# Designing a minibinder against the ribonuclease P protein

The target is the protein component of bacterial ribonuclease P.

Target sequence: MSVFRSTLRAHSEFRRVYSAKTRVFRNGLVFYYRKTAGLVFRFAISVPKRFGKAVERNKVRRRLKEIVRTSDSLPEMTEVVFGVSTKCAELSYARLKLACDWAFEKMSKDKCR

Starting minibinder: DEEEEIEAAFDYHRGVLLQSPIGRRRFRRAVRRARSRREAVERLFDVIEELARAGELRWDGAYNQ

The predicted pose of the binder on its target:
């Protein structure tokens, strides 16, 4: 079975991810996640304005979207909000990717409970 | 390593909450009442959830930023 990549869009979707209270931290990223019953990987990227100017915020969003688009390691049955702290501002793409892949592995080991 | 994770979580939640007047008030209250930075982060997780449930957290634009 393949894993579809999709985005979280409705307020209720964001609320349920935060309400699961399940979190992974890596290299300045905070990953809120929720295990689901479906095969779709769904995500959103939260970049507070304090992170930087719009150009910088859009740059990190594009990088994270590309990491998700190209990843071979997306966790099955998972919805994720990527929380981006200012500590990510100077990370290279390669370091962001390493953080995401590490977190994806941790989320994959968390079976539906 | 745990201290770095706590600081990153703190920084992210500060960034989210300082974007609005109610978020700023809740951030300051949570930090003032916490006995450690770890406890502050746990309180801030609750604040984010409460504000999201109340519709007080921004969800505009792609990926709610």
């Amino acid at each position: 079975m393949s894993v579809f990549r999709s985005t979280l869009r409705a307020h209720s979707e964001f609320r349920r991810v935060y309400s699961a209270k399940t979190r992974v931290f890596r290299n300045g990223l905070v990953f809120y996640y929720r295990k689901t019953a479906g095969l779709v990987f769904r995500f959103a990227i939260s970049v507070p304005k304090r992170f930087g100017k719009a150009v910088e915020r859009n740059k990190v969003r594009r990088r994270l979207k590309e990491i998700v688009r190209t990843s071979d390691s997306l966790p099955e049955m998972t919805e994720v909000v990527f929380g981006v702290s200012t500590k990510c501002a100077e990370l290279s793409y390669a370091r962001l990717k390493l953080a995401c892949d590490w977190a994806f592995e941790k989320m994959s080991k968390d079976k539906c409970r | 390593d745990e201290e770095e994770e706590i600081e990153a979580a703190f920084d992210y939640h500060r960034g989210v909450l300082l974007q609005s007047p109610i978020g700023r008030r809740r951030f300051r209250r949570a930090v003032r009442r916490a006995r450690s930075r770890r406890e502050a982060v746990e309180r801030l997780f609750d604040v984010i959830e409460e504000l999201a449930r109340a519709g007080e957290l921004r969800w505009d634009g792609a990926y709610n930023q």

Nothing here has been measured: every structure and outcome comes from a structure prediction model.

## The binder's first and third helices

The first trial makes A9K/D11A in the binder's helix 1, and the modelled interface deteriorates sharply. Originally A9 rests against the target's F25, while D11 touches target S85 and hydrogen bonds to T86. The mutant has no reliable pose, so its contacts cannot be read. Either the lost hydrogen bonding or a long lysine in alanine's place could be responsible. The starting design remains the baseline.

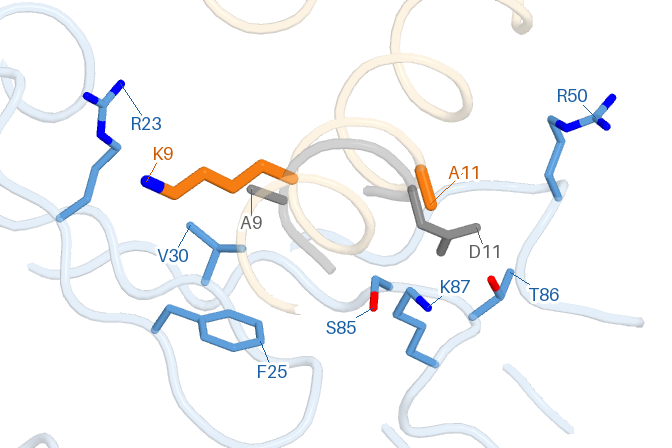
A9K/D11A near target F25, S85 and T86, with old side chains in gray, new ones in orange and target residues in blue. Dashes in these pictures mark polar contacts in a single prediction; the text goes by what most predictions agree on, which may be fewer bonds.

With F45L, in helix 3, the modelled interface improves. The phenylalanine lay against target R23, F25 and Y32; leucine keeps Y32 and meets Y18 and K21 instead. Helix 1 adjusts too, with binder E4 and A8 reaching F25 and E5 forming a salt bridge to target R23. A smaller hydrophobic side chain may let both helices settle more comfortably. F45L joins the baseline.

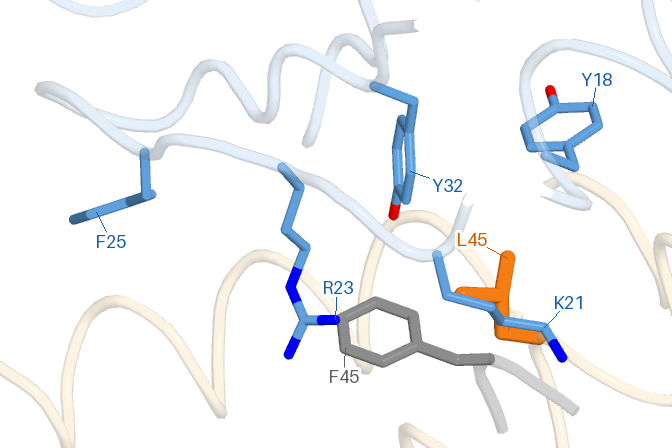
F45L among target Y18, K21, R23, F25 and Y32.

Next comes E49M/A52L, further along helix 3, and the modelled interface improves greatly. E49 touched and hydrogen bonded to target S19, whereas methionine stretches across R15, Y18, S19 and K21. A52 reached only target R15, and leucine adds H11, F14 and Y18. Both new side chains plausibly bury more of this target helix's aromatic rings and the greasy stems of its basic residues. Their shares cannot be separated, and both are kept.

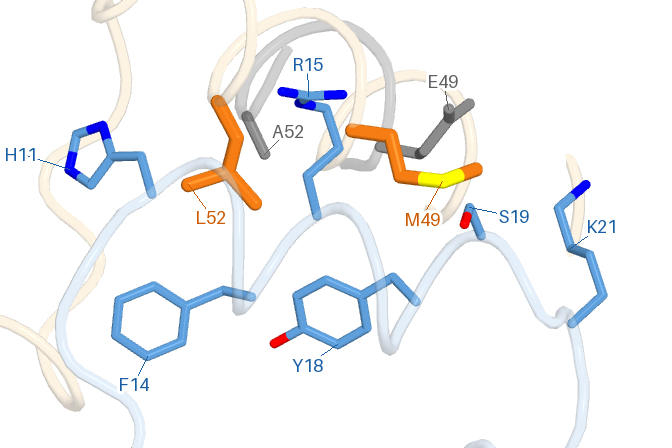
E49M/A52L facing target H11, F14, R15, Y18, S19 and K21.

Back in helix 1, E5Q leaves the modelled interface essentially unchanged. Glutamine still leans on target F25 but gives up the salt bridge to R23, which suggests that this charge pair contributes little. The baseline keeps E5.

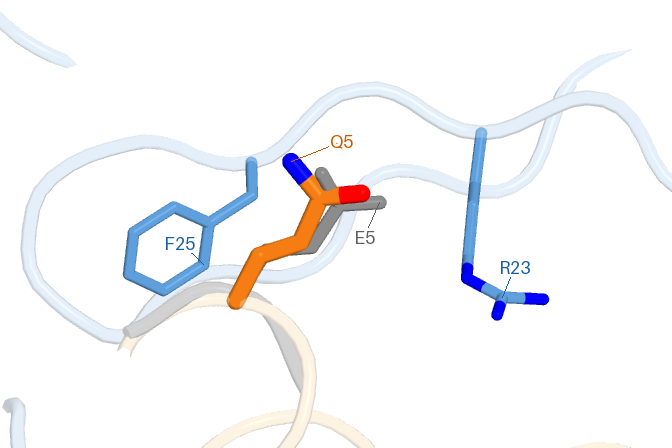
E5Q beside target R23 and F25.

## The binder's C-terminal loop

Y63Q makes no appreciable difference to the modelled interface. In the current baseline, the tyrosine touches target H11 and hydrogen bonds to it, while glutamine finds no consistent partner. That contact appears dispensable, and the mutation is not adopted.

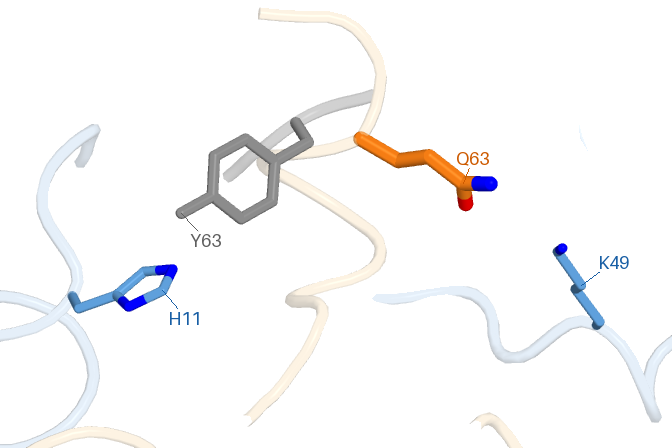
Y63Q with target H11 and K49.

When W59R/Y63F is tried, the modelled interface improves. W59 covered target F14, Y18, A44, S46 and V81 and hydrogen bonded to Y18. Arginine sits elsewhere, against target H11 and bonded to the backbone of R9. F63 lacks tyrosine's hydrogen bond but touches both H11 and F14.

Meanwhile, binder A62 gains contact with target P48, and its backbone hydrogen bonds to S46 and the backbone of V47. A rearranged loop lying along this target segment may more than repay the lost tryptophan contacts. The pair enters the baseline together.

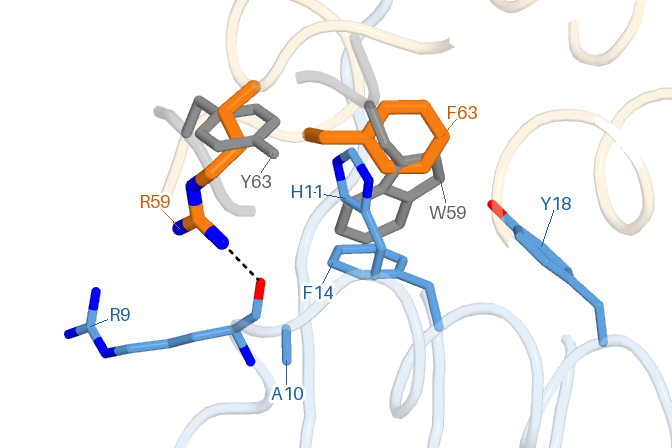
W59R/Y63F near target R9, H11, F14 and Y18, with the old binder superimposed on the new pose.

## The edges of helix 1

After E4K/E5Y, the modelled interface is about where it was. Both binder positions still touch target F25, and the tyrosine replaces the salt bridge to R23 with a hydrogen bond and side-chain contact. This end of the helix seems tolerant of quite different chemistry. Neither mutation is retained.

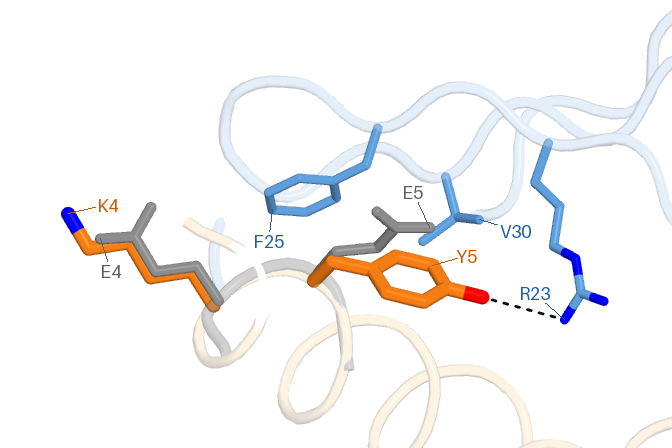
E4K/E5Y beside target R23, F25 and V30.

R14W also leaves the modelled interface much the same. Binder R14 sits against target R50, putting like charges close together. Tryptophan keeps the contact without the repulsion, and binder D11 gains a salt bridge to R50. These apparently favorable changes bring no benefit, for reasons the contacts do not reveal, so R14 stays.

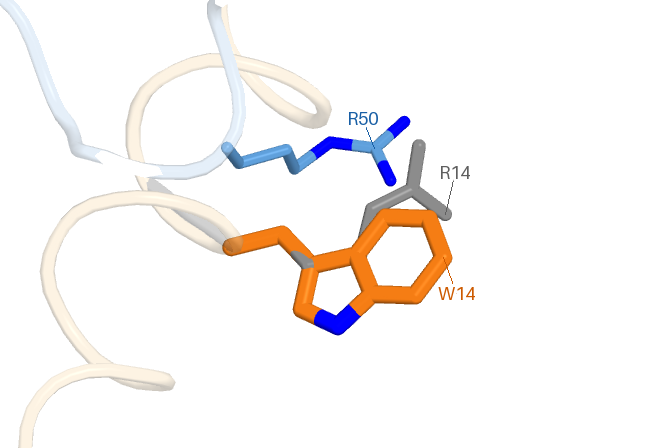
R14W next to target R50.

## Around the target's Y18 and Y32

L45E makes the modelled interface deteriorate severely. Leucine touched target Y18, K21 and Y32. Glutamate stays with Y32, hydrogen bonds to it and forms a salt bridge with R23, but leaves Y18 and K21. Binder E42 loses its own bridge to R23, and L52 loses Y18. The new polar bonds probably cannot pay for placing a charge where a hydrophobic side chain fitted. L45 is retained.

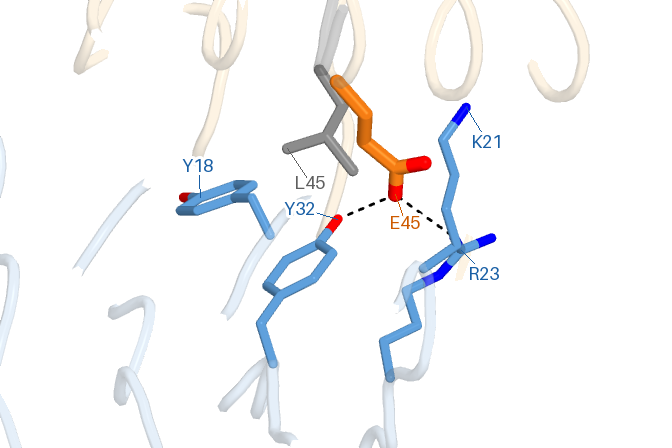
L45E among target Y18, K21, R23 and Y32.

The pair Y12M/L57F changes helix 1 and the loop, and the modelled interface deteriorates. Binder Y12 lay against target Y32, S46, P48, G83 and S85, with hydrogen bonds to Y18 and S46. Methionine reaches only V30, Y32 and G83 and loses those bonds. At binder position 57, a backbone hydrogen bond to target H11 gives way to a glancing contact. The tyrosine looks like the greater loss, though this trial cannot prove it. Both mutations are dropped.

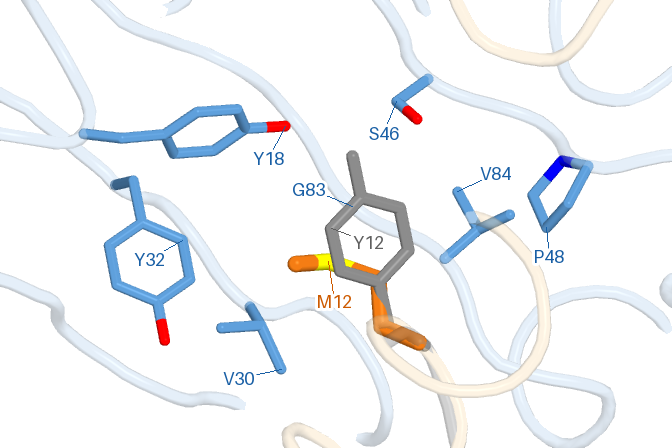
Y12M, with target Y18, V30, Y32, S46, P48 and G83.

In the loop, R58Q has no real effect on the modelled interface. Arginine and glutamine alike only graze target H11, so there is little to gain or lose. The baseline stands.

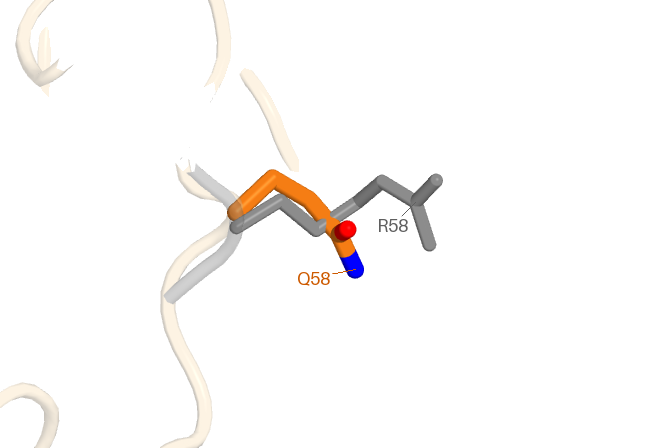
R58Q, with no target residue near enough to be drawn.

With E4N/M49W, the modelled interface deteriorates by a wide margin. Binder position 4 touches target F25 before and after. Tryptophan at 49 keeps target R15 and S19 but loses methionine's contacts with Y18 and K21. Since position 4 accepted lysine in an earlier pair, suspicion falls on the rigid ring, which may be unable to follow the surface as a flexible chain does. Neither change is kept.

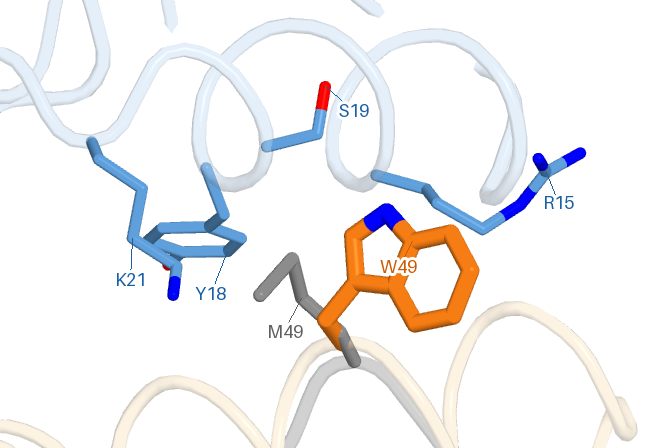
M49W facing target R15, Y18, S19 and K21.

E5Q/Y12I follows, and here too the modelled interface deteriorates heavily. Glutamine again loses the salt bridge to target R23, a loss tolerated when E5Q was tried alone on an earlier baseline. That points to the isoleucine. It touches target V30, G83, V84 and S85, but loses Y32, P48 and the hydrogen bonds to Y18 and S46. With methionine's result, this suggests that hydrophobicity alone cannot replace tyrosine's reach and hydroxyl. The baseline is unchanged.

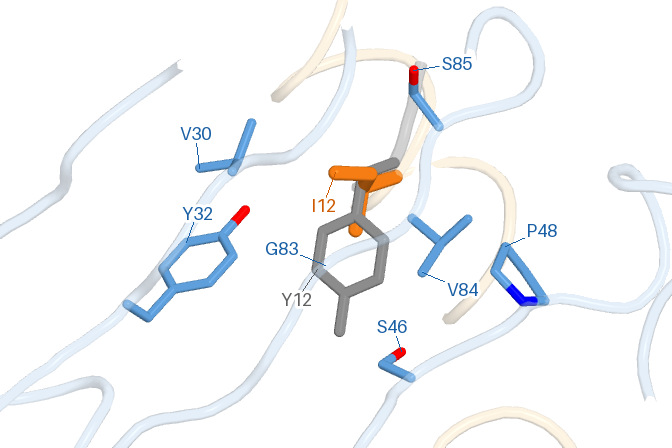
Y12I, with target V30, Y32, S46, P48, G83, V84 and S85.

## Helix 3 and the adjoining loop

R53D/L57M leaves the modelled interface roughly level. Binder R53 touched target R15, and aspartate adds a salt bridge to that contact. M57 only brushes target H11, without leucine's backbone hydrogen bond. The effects may cancel, or both may be minor, and the pair is not carried forward.

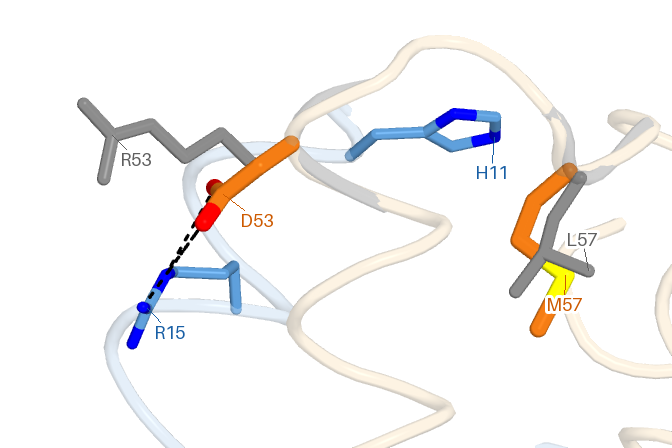
R53D/L57M near target H11 and R15.

On making M49F/A62Y, the modelled interface deteriorates markedly. Phenylalanine, like tryptophan before it, holds target R15 and S19 but loses Y18 and K21. Tyrosine at 62 touches target Y18 and S46, while alanine's backbone bonds to S46 and V47 and its contact with P48 disappear. Binder D60 also loses its salt bridge to target K49. Either ring could be a poor fit, and both are discarded.

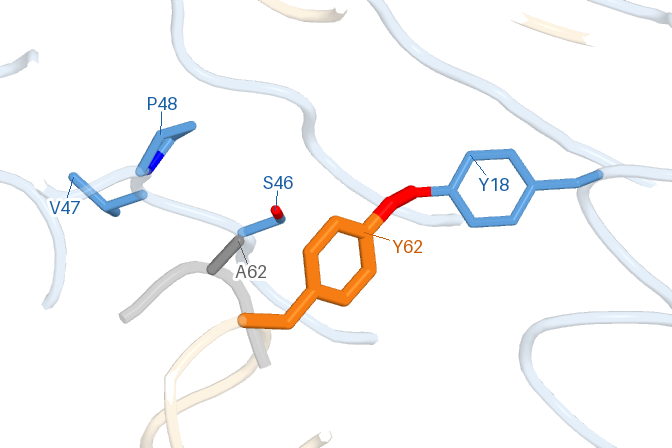
A62Y beside target Y18, S46, V47 and P48.

L45Y brings a steep deterioration in the modelled interface. Tyrosine keeps leucine's partners, target Y18, K21 and Y32, and even hydrogen bonds to the backbone of Y18 and K21. Elsewhere, however, binder E5 loses target R23, M49 loses R15 and Q65 loses A44. As phenylalanine also did less well than leucine here, an aromatic ring may be too bulky for the binder to seat properly. Leucine stays.

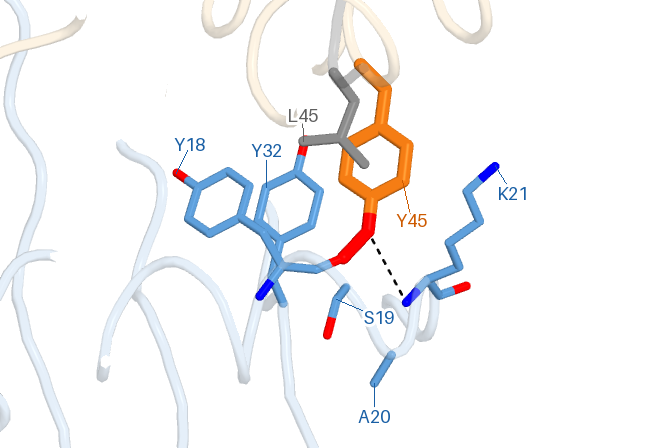
L45Y among target Y18, S19, A20, K21 and Y32.

Under L45V/R53S, the modelled interface deteriorates. Valine touches the same target residues as leucine, and serine hydrogen bonds to target R15, which arginine had rested against. Binder Y12 loses target Y32, and D60 loses contact with K49. Shorter, branched valine may fill the site less well, though the serine could share the blame. The pair is set aside.

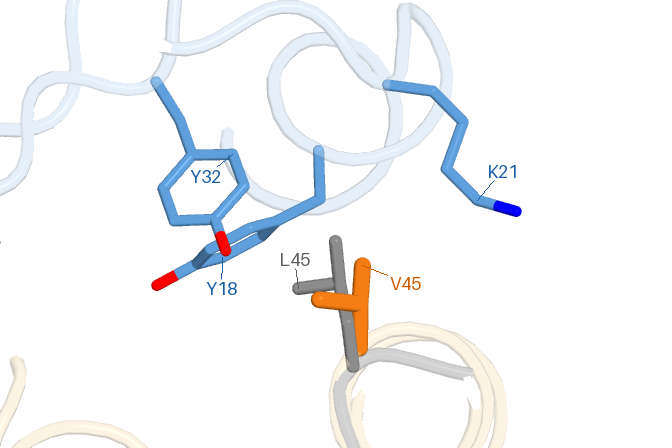
L45V with target Y18, K21 and Y32.

With L52D, the modelled interface deteriorates substantially. Leucine spanned target H11, F14, R15 and Y18. Aspartate hydrogen bonds to H11 and forms a salt bridge with R15, but abandons F14 and Y18. As with glutamate at binder position 45, charge pairing seems a poor exchange for hydrophobic contact with aromatic rings. L52 remains.

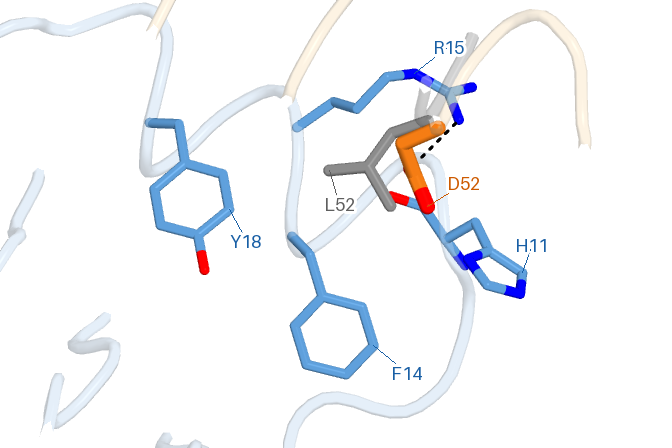
L52D facing target H11, F14, R15 and Y18.

## What this target wants

The best design carries F45L, E49M/A52L and W59R/Y63F. Its modelled interface is greatly improved over the start and is predicted with confidence.

Final minibinder: DEEEEIEAAFDYHRGVLLQSPIGRRRFRRAVRRARSRREAVERLLDVIMELLRAGELRRDGAFNQ

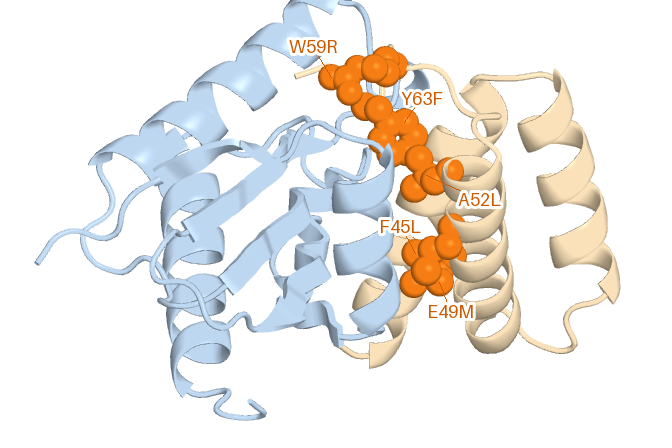
The final complex, with the target in pale blue, the binder in pale orange and side chains that differ from the start as orange spheres.

The predictions favor a stripe of medium-sized, nonaromatic hydrophobic residues on the binder's helix 3: leucine at 45, methionine at 49 and leucine at 52. Together they cover the target's H11, F14, R15, Y18, K21 and Y32. Acids at 45 or 52 fare badly despite forming salt bridges with this basic target. Aromatic rings at 45 are disfavored, as probably are rings at 49 and valine at 45, though those were tested only in pairs.

On helix 1, the predictions favor tyrosine at 12, with its ring near target Y32 and P48 and its hydroxyl available to Y18 and S46. Binder A9 and D11 are safest left alone, since changing them together costs the design a reliable pose. In the loop, the favored arrangement combines R59 and F63 near target H11 with a small residue at 62, whose backbone can bond to target S46 and V47.

Binder positions 4, 5, 14, 53, 57 and 58 appear more permissive, but no mutation tried there brings a predicted gain. Overall, the predictions favor side chains that fit the target's aromatic surface closely over those that merely add a hydrogen bond or an opposite charge.